Replacements in a nanobody against an acyl-CoA thioesterase

Target, an acyl-CoA thioesterase from Alphaproteobacteria: MQDVAADRQTDRADVTERADLVLPGQANHYGTLFAGQALSLMASAAFTAASRHARHDMVLTGVDTLRLDAPVPVGSLFVTQARLQRRGRSSVTIAVTGICENPRSGHRTQVAQGQFRLVAVDPDGRPQPITDRSSADENP

Starting nanobody, numbered sequentially along the chain: QVQLVESGGGLVQAGGSLRLSCAASGSISGVLLMGWYRQAPGKQRELVAAIFSNGATEYADSVKGRFTLSRDNAKNTVYLQMNSLKPEDTAVYYCNVIASGIYWGQGTQVTVSS

A model of the two together, with the target as the first chain:
Amino acid sequence: MQDVAADRQTDRADVTERADLVLPGQANHYGTLFAGQALSLMASAAFTAASRHARHDMVLTGVDTLRLDAPVPVGSLFVTQARLQRRGRSSVTIAVTGICENPRSGHRTQVAQGQFRLVAVDPDGRPQPITDRSSADENP
Amino acid sequence: QVQLVESGGGLVQAGGSLRLSCAASGSISGVLLMGWYRQAPGKQRELVAAIFSNGATEYADSVKGRFTLSRDNAKNTVYLQMNSLKPEDTAVYYCNVIASGIYWGQGTQVTVSS
């Protein structure tokens, strides 16, 4: 009952992943996921990842390089993967990838991506520094 | 802070029209998408119509040709013109905005009687 600790979380930023089955009510008449639904799921993933990193309320300040490259058919999974890309004093950039996954075979194709910039804010909506428990991760 | 205020719902006879509006209070920037969802009792919330920052629109198949989404950027307002209403359009309609945050309105009831 020994864990292989090296495979868990030793060498990369946290990745927030969510999979959503694409249902007919979420799809256009071509049988593919509405782009607005895909964008909403990607934005939710970005807010989730940013909030878990910063442990503060977050405000989206911009989105760069947003691409919705390919359709996602009904019956597929739309998978979002969100990861911290950059961290500033009060801000983070979250890279979000949208993936079409065949639920039977598990085959995955990247179909969307975007970079979401968010800022940590206080209850009055003013920017505040991100403080986390790993603030001593500079040179010891 | 952004608050969404919906209006224009109500009771209407089948074949009639309603115009929903959703006004965003406060300063909003970076709008990616504005739109409308609806939820009938016992059903999942479904997309009705959305307009993207570049002006592109999407409509649910059940409303295409009957509903028209438009936007007034000067008033931070999105409108849903609903024509040829049917009893199956009966639902609570929710405004949604993706911008500095993900915002939802409180909902406005639309009831279409036969």
């Amino acid at each position: 009952m020994q864990d292989v600790a090296a495979d868990r979380q030793t060498d990369r930023a946290d990745v927030t992943e969510r999979a959503d089955l694409v249902l007919p009510g979420q799809a256009n008449h071509y049988g593919t996921l509405f782009a607005g639904q895909a964008l909403s799921l990607m934005a939710s993933a970005a807010f989730t990842a940013a909030s878990r990193h910063a442990r503060h309320d977050m405000v989206l300040t911009g989105v760069d390089t947003l691409r919705l490259d390919a359709p996602v058919p009904v019956g597929s999974l739309f998978v979002t993967q969100a990861r911290l890309q950059r961290r500033g004093r009060s801000s983070v950039t979250i890279a979000v990838t949208g993936i079409c996954e065949n639920p039977r075979s598990g085959h995955r194709t990247q179909v969307a991506q975007g970079q979401f910039r968010l800022v940590a804010v206080d209850p009055d909506g003013r920017p505040q520094p991100i403080t986390d428990r790993s603030s001593a991760d500079e040179n010891p | 802070q952004v608050q969404l205020v919906e209006s224009g719902g109500g009771l209407v006879q089948a074949g009639g029209s309603l115009r929903l509006s959703c006004a965003a209070s406060g300063s909003i920037s970076g709008v990616l998408l504005m739109g409308w969802y609806r939820q009938a009792p016992g059903k999942q919330r479904e997309l009705v119509a959305a307009i993207f920052s570049n002006g592109a629109t999407e409509y649910a198949d059940s409303v295409k040709g009957r509903f028209t989404l438009s936007r007034d950027n000067a008033k931070n307002t999105v409108y849903l013109q609903m024509n040829s209403l049917k009893p199956e359009d009966t639902a609570v309609y929710y405004c949604n905005v993706i911008a500095s945050g993900i915002y939802w309105g409180q909902g406005t009831q639309v009831t279409v009687s036969s």

All structures and effects on binding described here come from computation, not from experiment.

1. Problem: Nanobody I102, in CDR3, packs against A43, S44 and F47 on a target helix. What does I102S do? Solution: It is predicted to destabilize the complex greatly, and the starting design remains the parent sequence. No reliable binding pose emerges. Serine is probably too small and polar to cover this largely nonpolar patch.

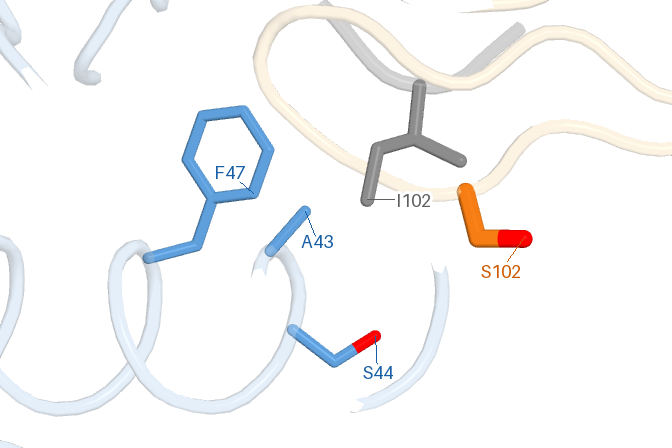
I102S beside target A43, S44 and F47, with the old side chain gray, the new one orange and target residues blue. In every panel, a dashed line is a polar contact in that particular model; the discussion ignores those that don't recur across predictions.

2. Problem: In CDR2, F52 rests on target A35, G36 and L39. How does F52T fare? Solution: The design is predicted to bind much more weakly and is dropped. Its placement is uncertain, but threonine likely offers too little hydrophobic surface for this part of the helix.

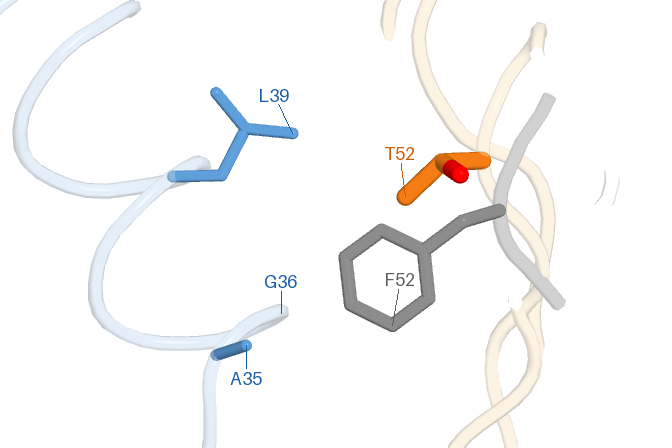
F52T beside target A35, G36 and L39.

3. Problem: L33 in CDR1 packs on target G36 and L39, while G101 in CDR3 grazes target F47. What follows from L33I with G101N? Solution: Far weaker binding is predicted, so neither is kept. The complex cannot be modelled with confidence. Isoleucine's branching near the backbone or the loss of glycine's flexibility could be responsible.

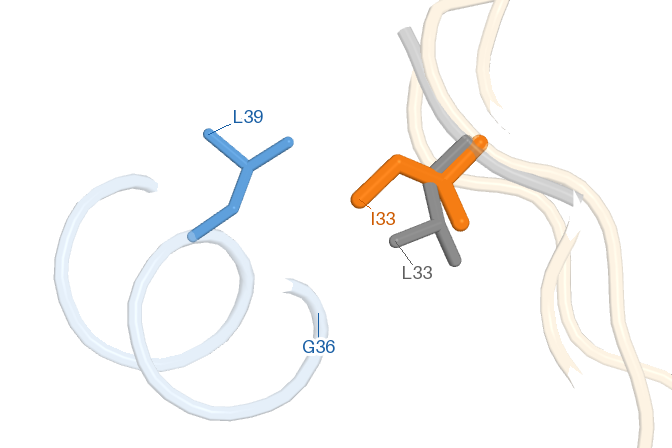
L33I overlaid on the parent pose, with target G36 and L39.

4. Problem: E58 in CDR2 packs on target F34 and A35 and hydrogen-bonds to the backbone of A35 and G36. What is the effect of E58W? Solution: This replacement is predicted to destabilize the complex severely and is discarded. No dependable pose results. Backbone NH groups at the start of a helix suit a carboxylate, and tryptophan presumably cannot substitute as their acceptor.

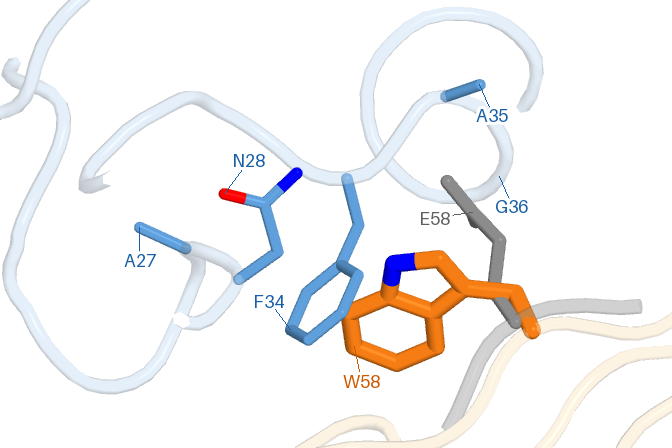
E58W overlaid on the parent pose, with target A27, N28, F34, A35 and G36.

5. Problem: L32 in CDR1 touches target V63, I98 in CDR3 touches target S40, and E58 bonds to the start of the helix. How do L32W, E58W and I98Q perform together? Solution: The design is predicted to bind far more weakly, and the parent sequence stands. The pose is again uncertain. E58W does this alone, so little is learned about its companions.

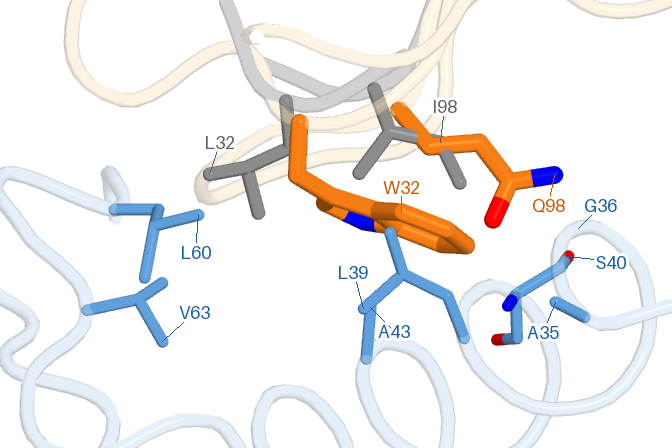
L32W and I98Q overlaid on the parent pose, with target A35, G36, L39, S40, A43, L60 and V63.

6. Problem: S100 in CDR3 makes a backbone-to-backbone hydrogen bond with L60 on a target strand. What happens with S100K? Solution: Weaker binding is predicted, and serine stays. The bond survives, so the contacts do not explain the loss. A long, charged side chain may sit poorly beside the nonpolar V59 and L60 of the target.

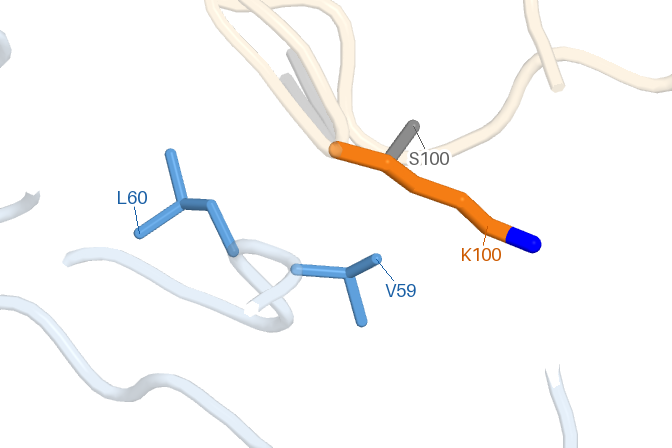
S100K beside target V59 and L60.

7. Problem: What does S100N do at the same position, where serine's backbone pairs with target L60? Solution: It is predicted to stabilize the complex, and this design becomes the parent sequence. The backbone bond is unchanged and no new contact accounts for the gain. Asparagine may favor the loop shape that the pairing needs.

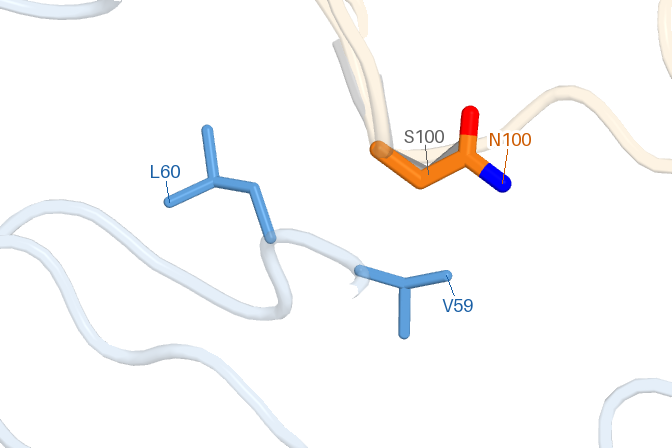
S100N beside target V59 and L60.

8. Problem: Y59 in CDR2 brushes target F34, and I102 covers target A43, S44 and F47. What comes of Y59R with I102L? Solution: Predicted binding is essentially unchanged, so the parent sequence is retained. R59 remains peripheral and L102 covers the same patch. Unlike serine, leucine seems to supply the hydrophobic bulk required there.

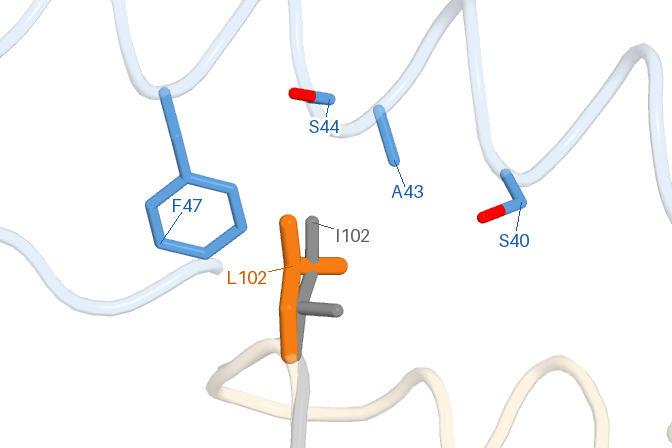
I102L beside target S40, A43, S44 and F47.

9. Problem: F52 lies on target A35, G36 and L39, whereas N96 in CDR3 has no lasting target contact. How does F52I with N96H compare? Solution: The design is predicted to bind more tightly, and both replacements are carried forward. I52 keeps A35 and G36 but loses L39, and H96 hydrogen-bonds to target S40. Nanobody L32 also gains target L60, and I98 gains target A43. The new bond and closer packing plausibly help, though credit cannot be divided between the replacements.

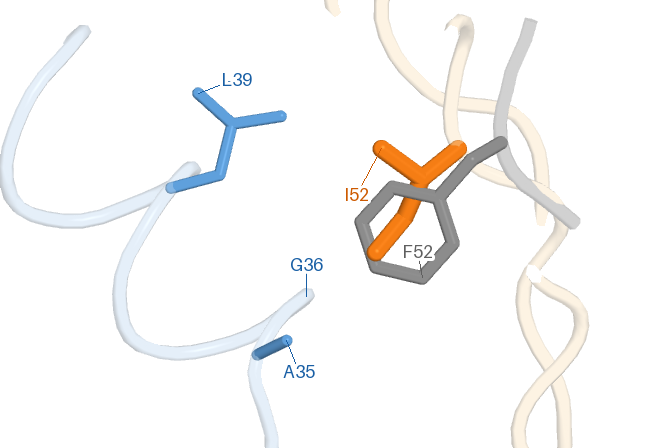
F52I beside target A35, G36 and L39.

10. Problem: E58 bonds to target A35 and G36, N100 pairs with target L60, and I102 packs on target A43, S44 and F47. What do E58Y, N100I and I102Y do together? Solution: They are predicted to destabilize the complex greatly, and none is adopted. No trustworthy pose is found. Losing the carboxylate is a likely cause, as with E58W, but the other replacements may contribute.

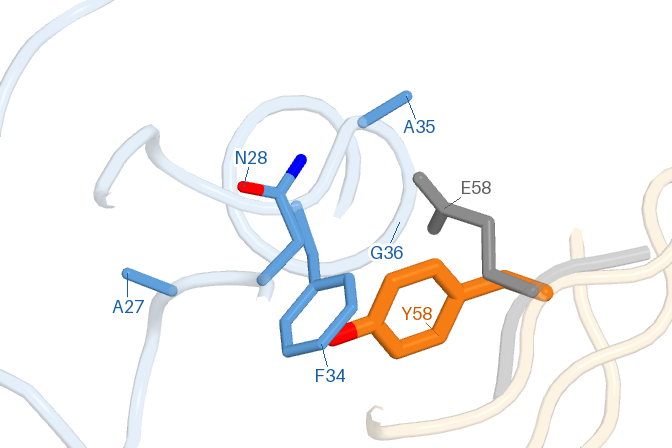
E58Y overlaid on the parent pose, with target A27, N28, F34, A35 and G36.

11. Problem: L32 touches target L60 and V63, I98 touches target L39, S40 and A43, and G101 skims target F47. What results from L32F, I98L and G101Y? Solution: Much weaker binding is predicted, leaving the parent sequence in place. F32 adds target G62 and Y101 packs on F47, while L98 loses S40. Added contacts evidently do not guarantee a gain. Reshaping position 98 or replacing the glycine may strain CDR3, though neither is tested alone.

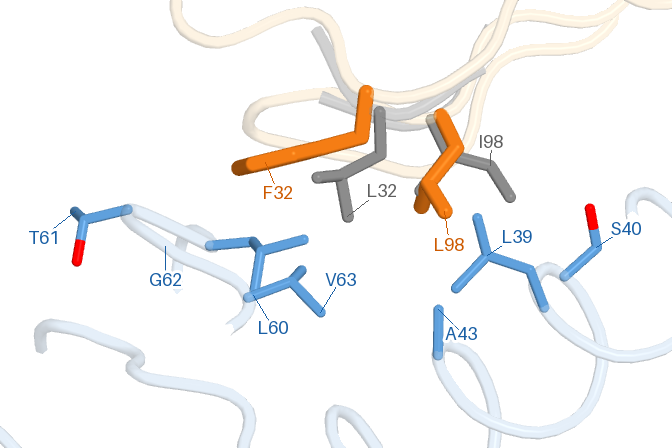
L32F and I98L beside target L39, S40, A43, L60, T61, G62 and V63.

12. Problem: L32 lies on the target's L60 and V63, while I98 and I102 line its helix from L39 to F47. How do L32P, I98S and I102Y fare? Solution: This design is predicted to bind far more weakly and is set aside. Its position on the target is unresolved. Proline could distort CDR1, serine removes hydrophobic bulk, and tyrosine might crowd the helix, but the effects cannot be separated.

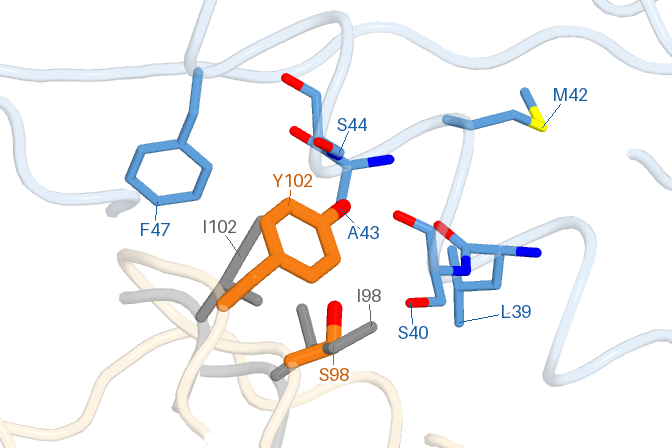
I102Y and I98S overlaid on the parent pose, with target L39, S40, M42, A43, S44 and F47.

13. Problem: G30 in CDR1 and A56 in CDR2 make no steady target contact, and L32 packs on target L60 and V63. What is the effect of G30R, L32Y and A56G? Solution: The combination is predicted to stabilize the complex and becomes the parent sequence. Y32 spans target L60, G62 and V63, while R30 and G56 still lack steady contacts. The ring may cover the strand better, but F32 makes the same contacts in a design predicted to bind much more weakly, so the accompanying replacements probably matter too.

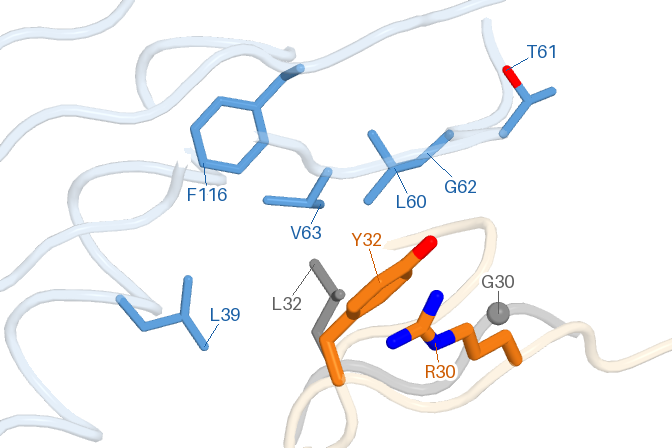
L32Y and G30R, with target L39, L60, T61, G62, V63 and F116.

14. Problem: H96 hydrogen-bonds to target S40. What does H96Y change? Solution: A large destabilization of the complex is predicted, so histidine stays. Y96 still bonds to S40 and also packs against it, which leaves the loss unexplained by contacts. The longer side chain may push its neighbors out of place.

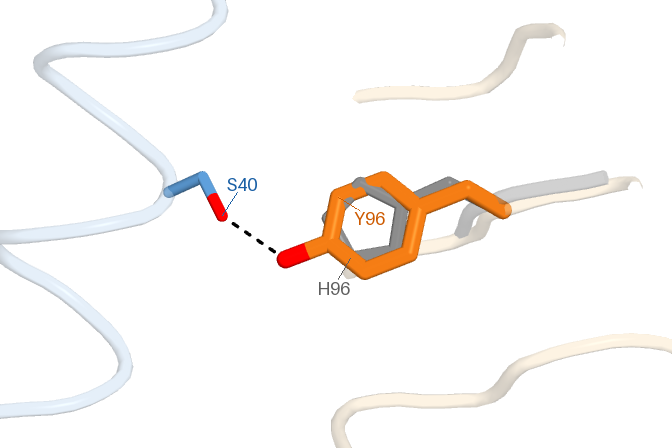
H96Y beside target S40.

15. Problem: E58 bonds to target A35 and G36, Y59 grazes target F34, and H96 bonds to target S40. What follows from E58M, Y59F and H96Q? Solution: The design is predicted to bind much more weakly and is not kept. No convincing pose emerges. Methionine resembles glutamate in length but lacks its carboxylate, a plausible cause that is not isolated here.

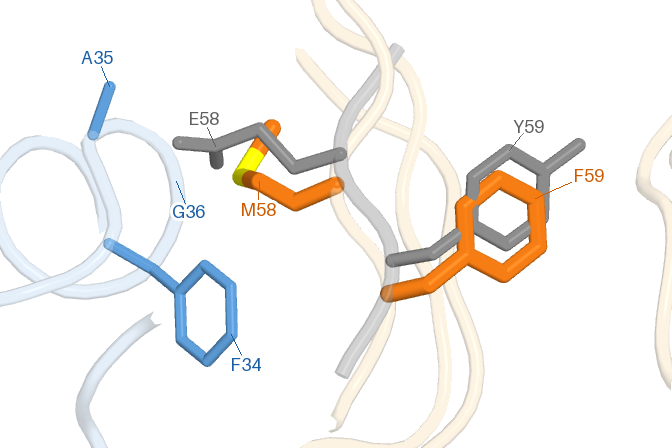
E58M and Y59F, with target F34, A35 and G36.

16. Problem: I52 packs on target A35 and G36, and N100 pairs with target L60. How does I52F with N100T perform? Solution: It is predicted to destabilize the complex, and the parent sequence holds. F52 regains target L39 and T100 keeps the backbone bond, so no lost contact explains the result. Either isoleucine's fit or asparagine's influence on the loop could be what is missed.

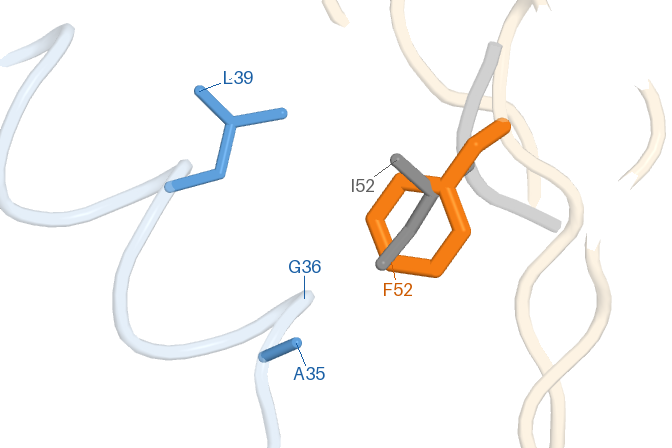
I52F beside target A35, G36 and L39.

17. Problem: L33 rests on target G36 and L39, E58 bonds to target A35 and G36, and A99 in CDR3 hardly reaches target L60. What do L33Y, E58H and A99V do? Solution: Far weaker binding is predicted, and the replacements are dropped. The pose is uncertain, as in every design lacking E58. Larger side chains at 33 and 99 could also crowd the interface.

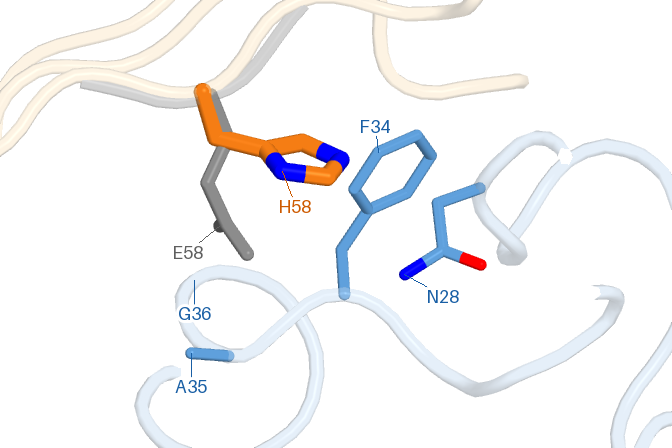
E58H overlaid on the parent pose, with target N28, F34, A35 and G36.

The best design overall is design 13, carrying G30R, L32Y, F52I, A56G, N96H and S100N. Its interface is modelled with confidence, and it is predicted to bind far more tightly than the starting nanobody.

Final sequence: QVQLVESGGGLVQAGGSLRLSCAASGSISRVYLMGWYRQAPGKQRELVAAIISNGGTEYADSVKGRFTLSRDNAKNTVYLQMNSLKPEDTAVYYCHVIANGIYWGQGTQVTVSS

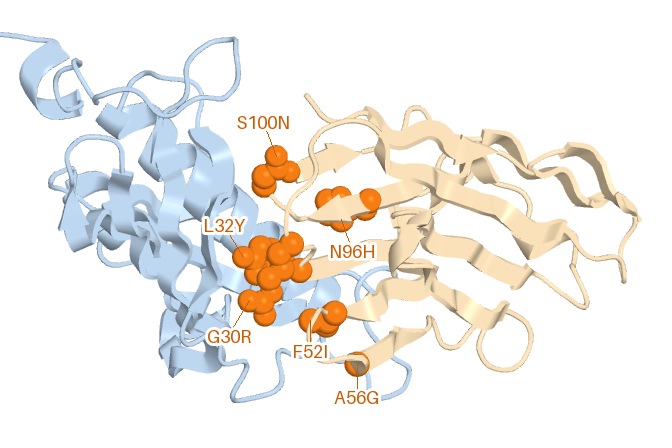
The final complex, with the target pale blue, the nanobody pale orange and side chains that differ from the start as orange spheres.

The predictions favor a binder that covers the target helix from A35 to F47 with mid-sized hydrophobic side chains: L33, I52, I98 and isoleucine or probably leucine at 102. They favor E58 bonding to the backbone of target A35 and G36, and H96 bonding to target S40. Along the target strand, N100 pairs with L60 and Y32 lies over L60, G62 and V63, although H96, I52 and Y32 are each introduced only in combination. The nanobody framework completes the modelled interface: Y37 bonds to target Q37, L47 meets target G25 and F34, and Q44, E46 and D61 touch target L23, G25 and H29 respectively.

The predictions argue against giving up E58, putting small polar residues at 52 or 102, and placing lysine at 100 or tyrosine at 96. Every design that alters L33, I98 or G101 is also predicted to bind much more weakly, but always with other replacements present, so keeping them is the cautious choice.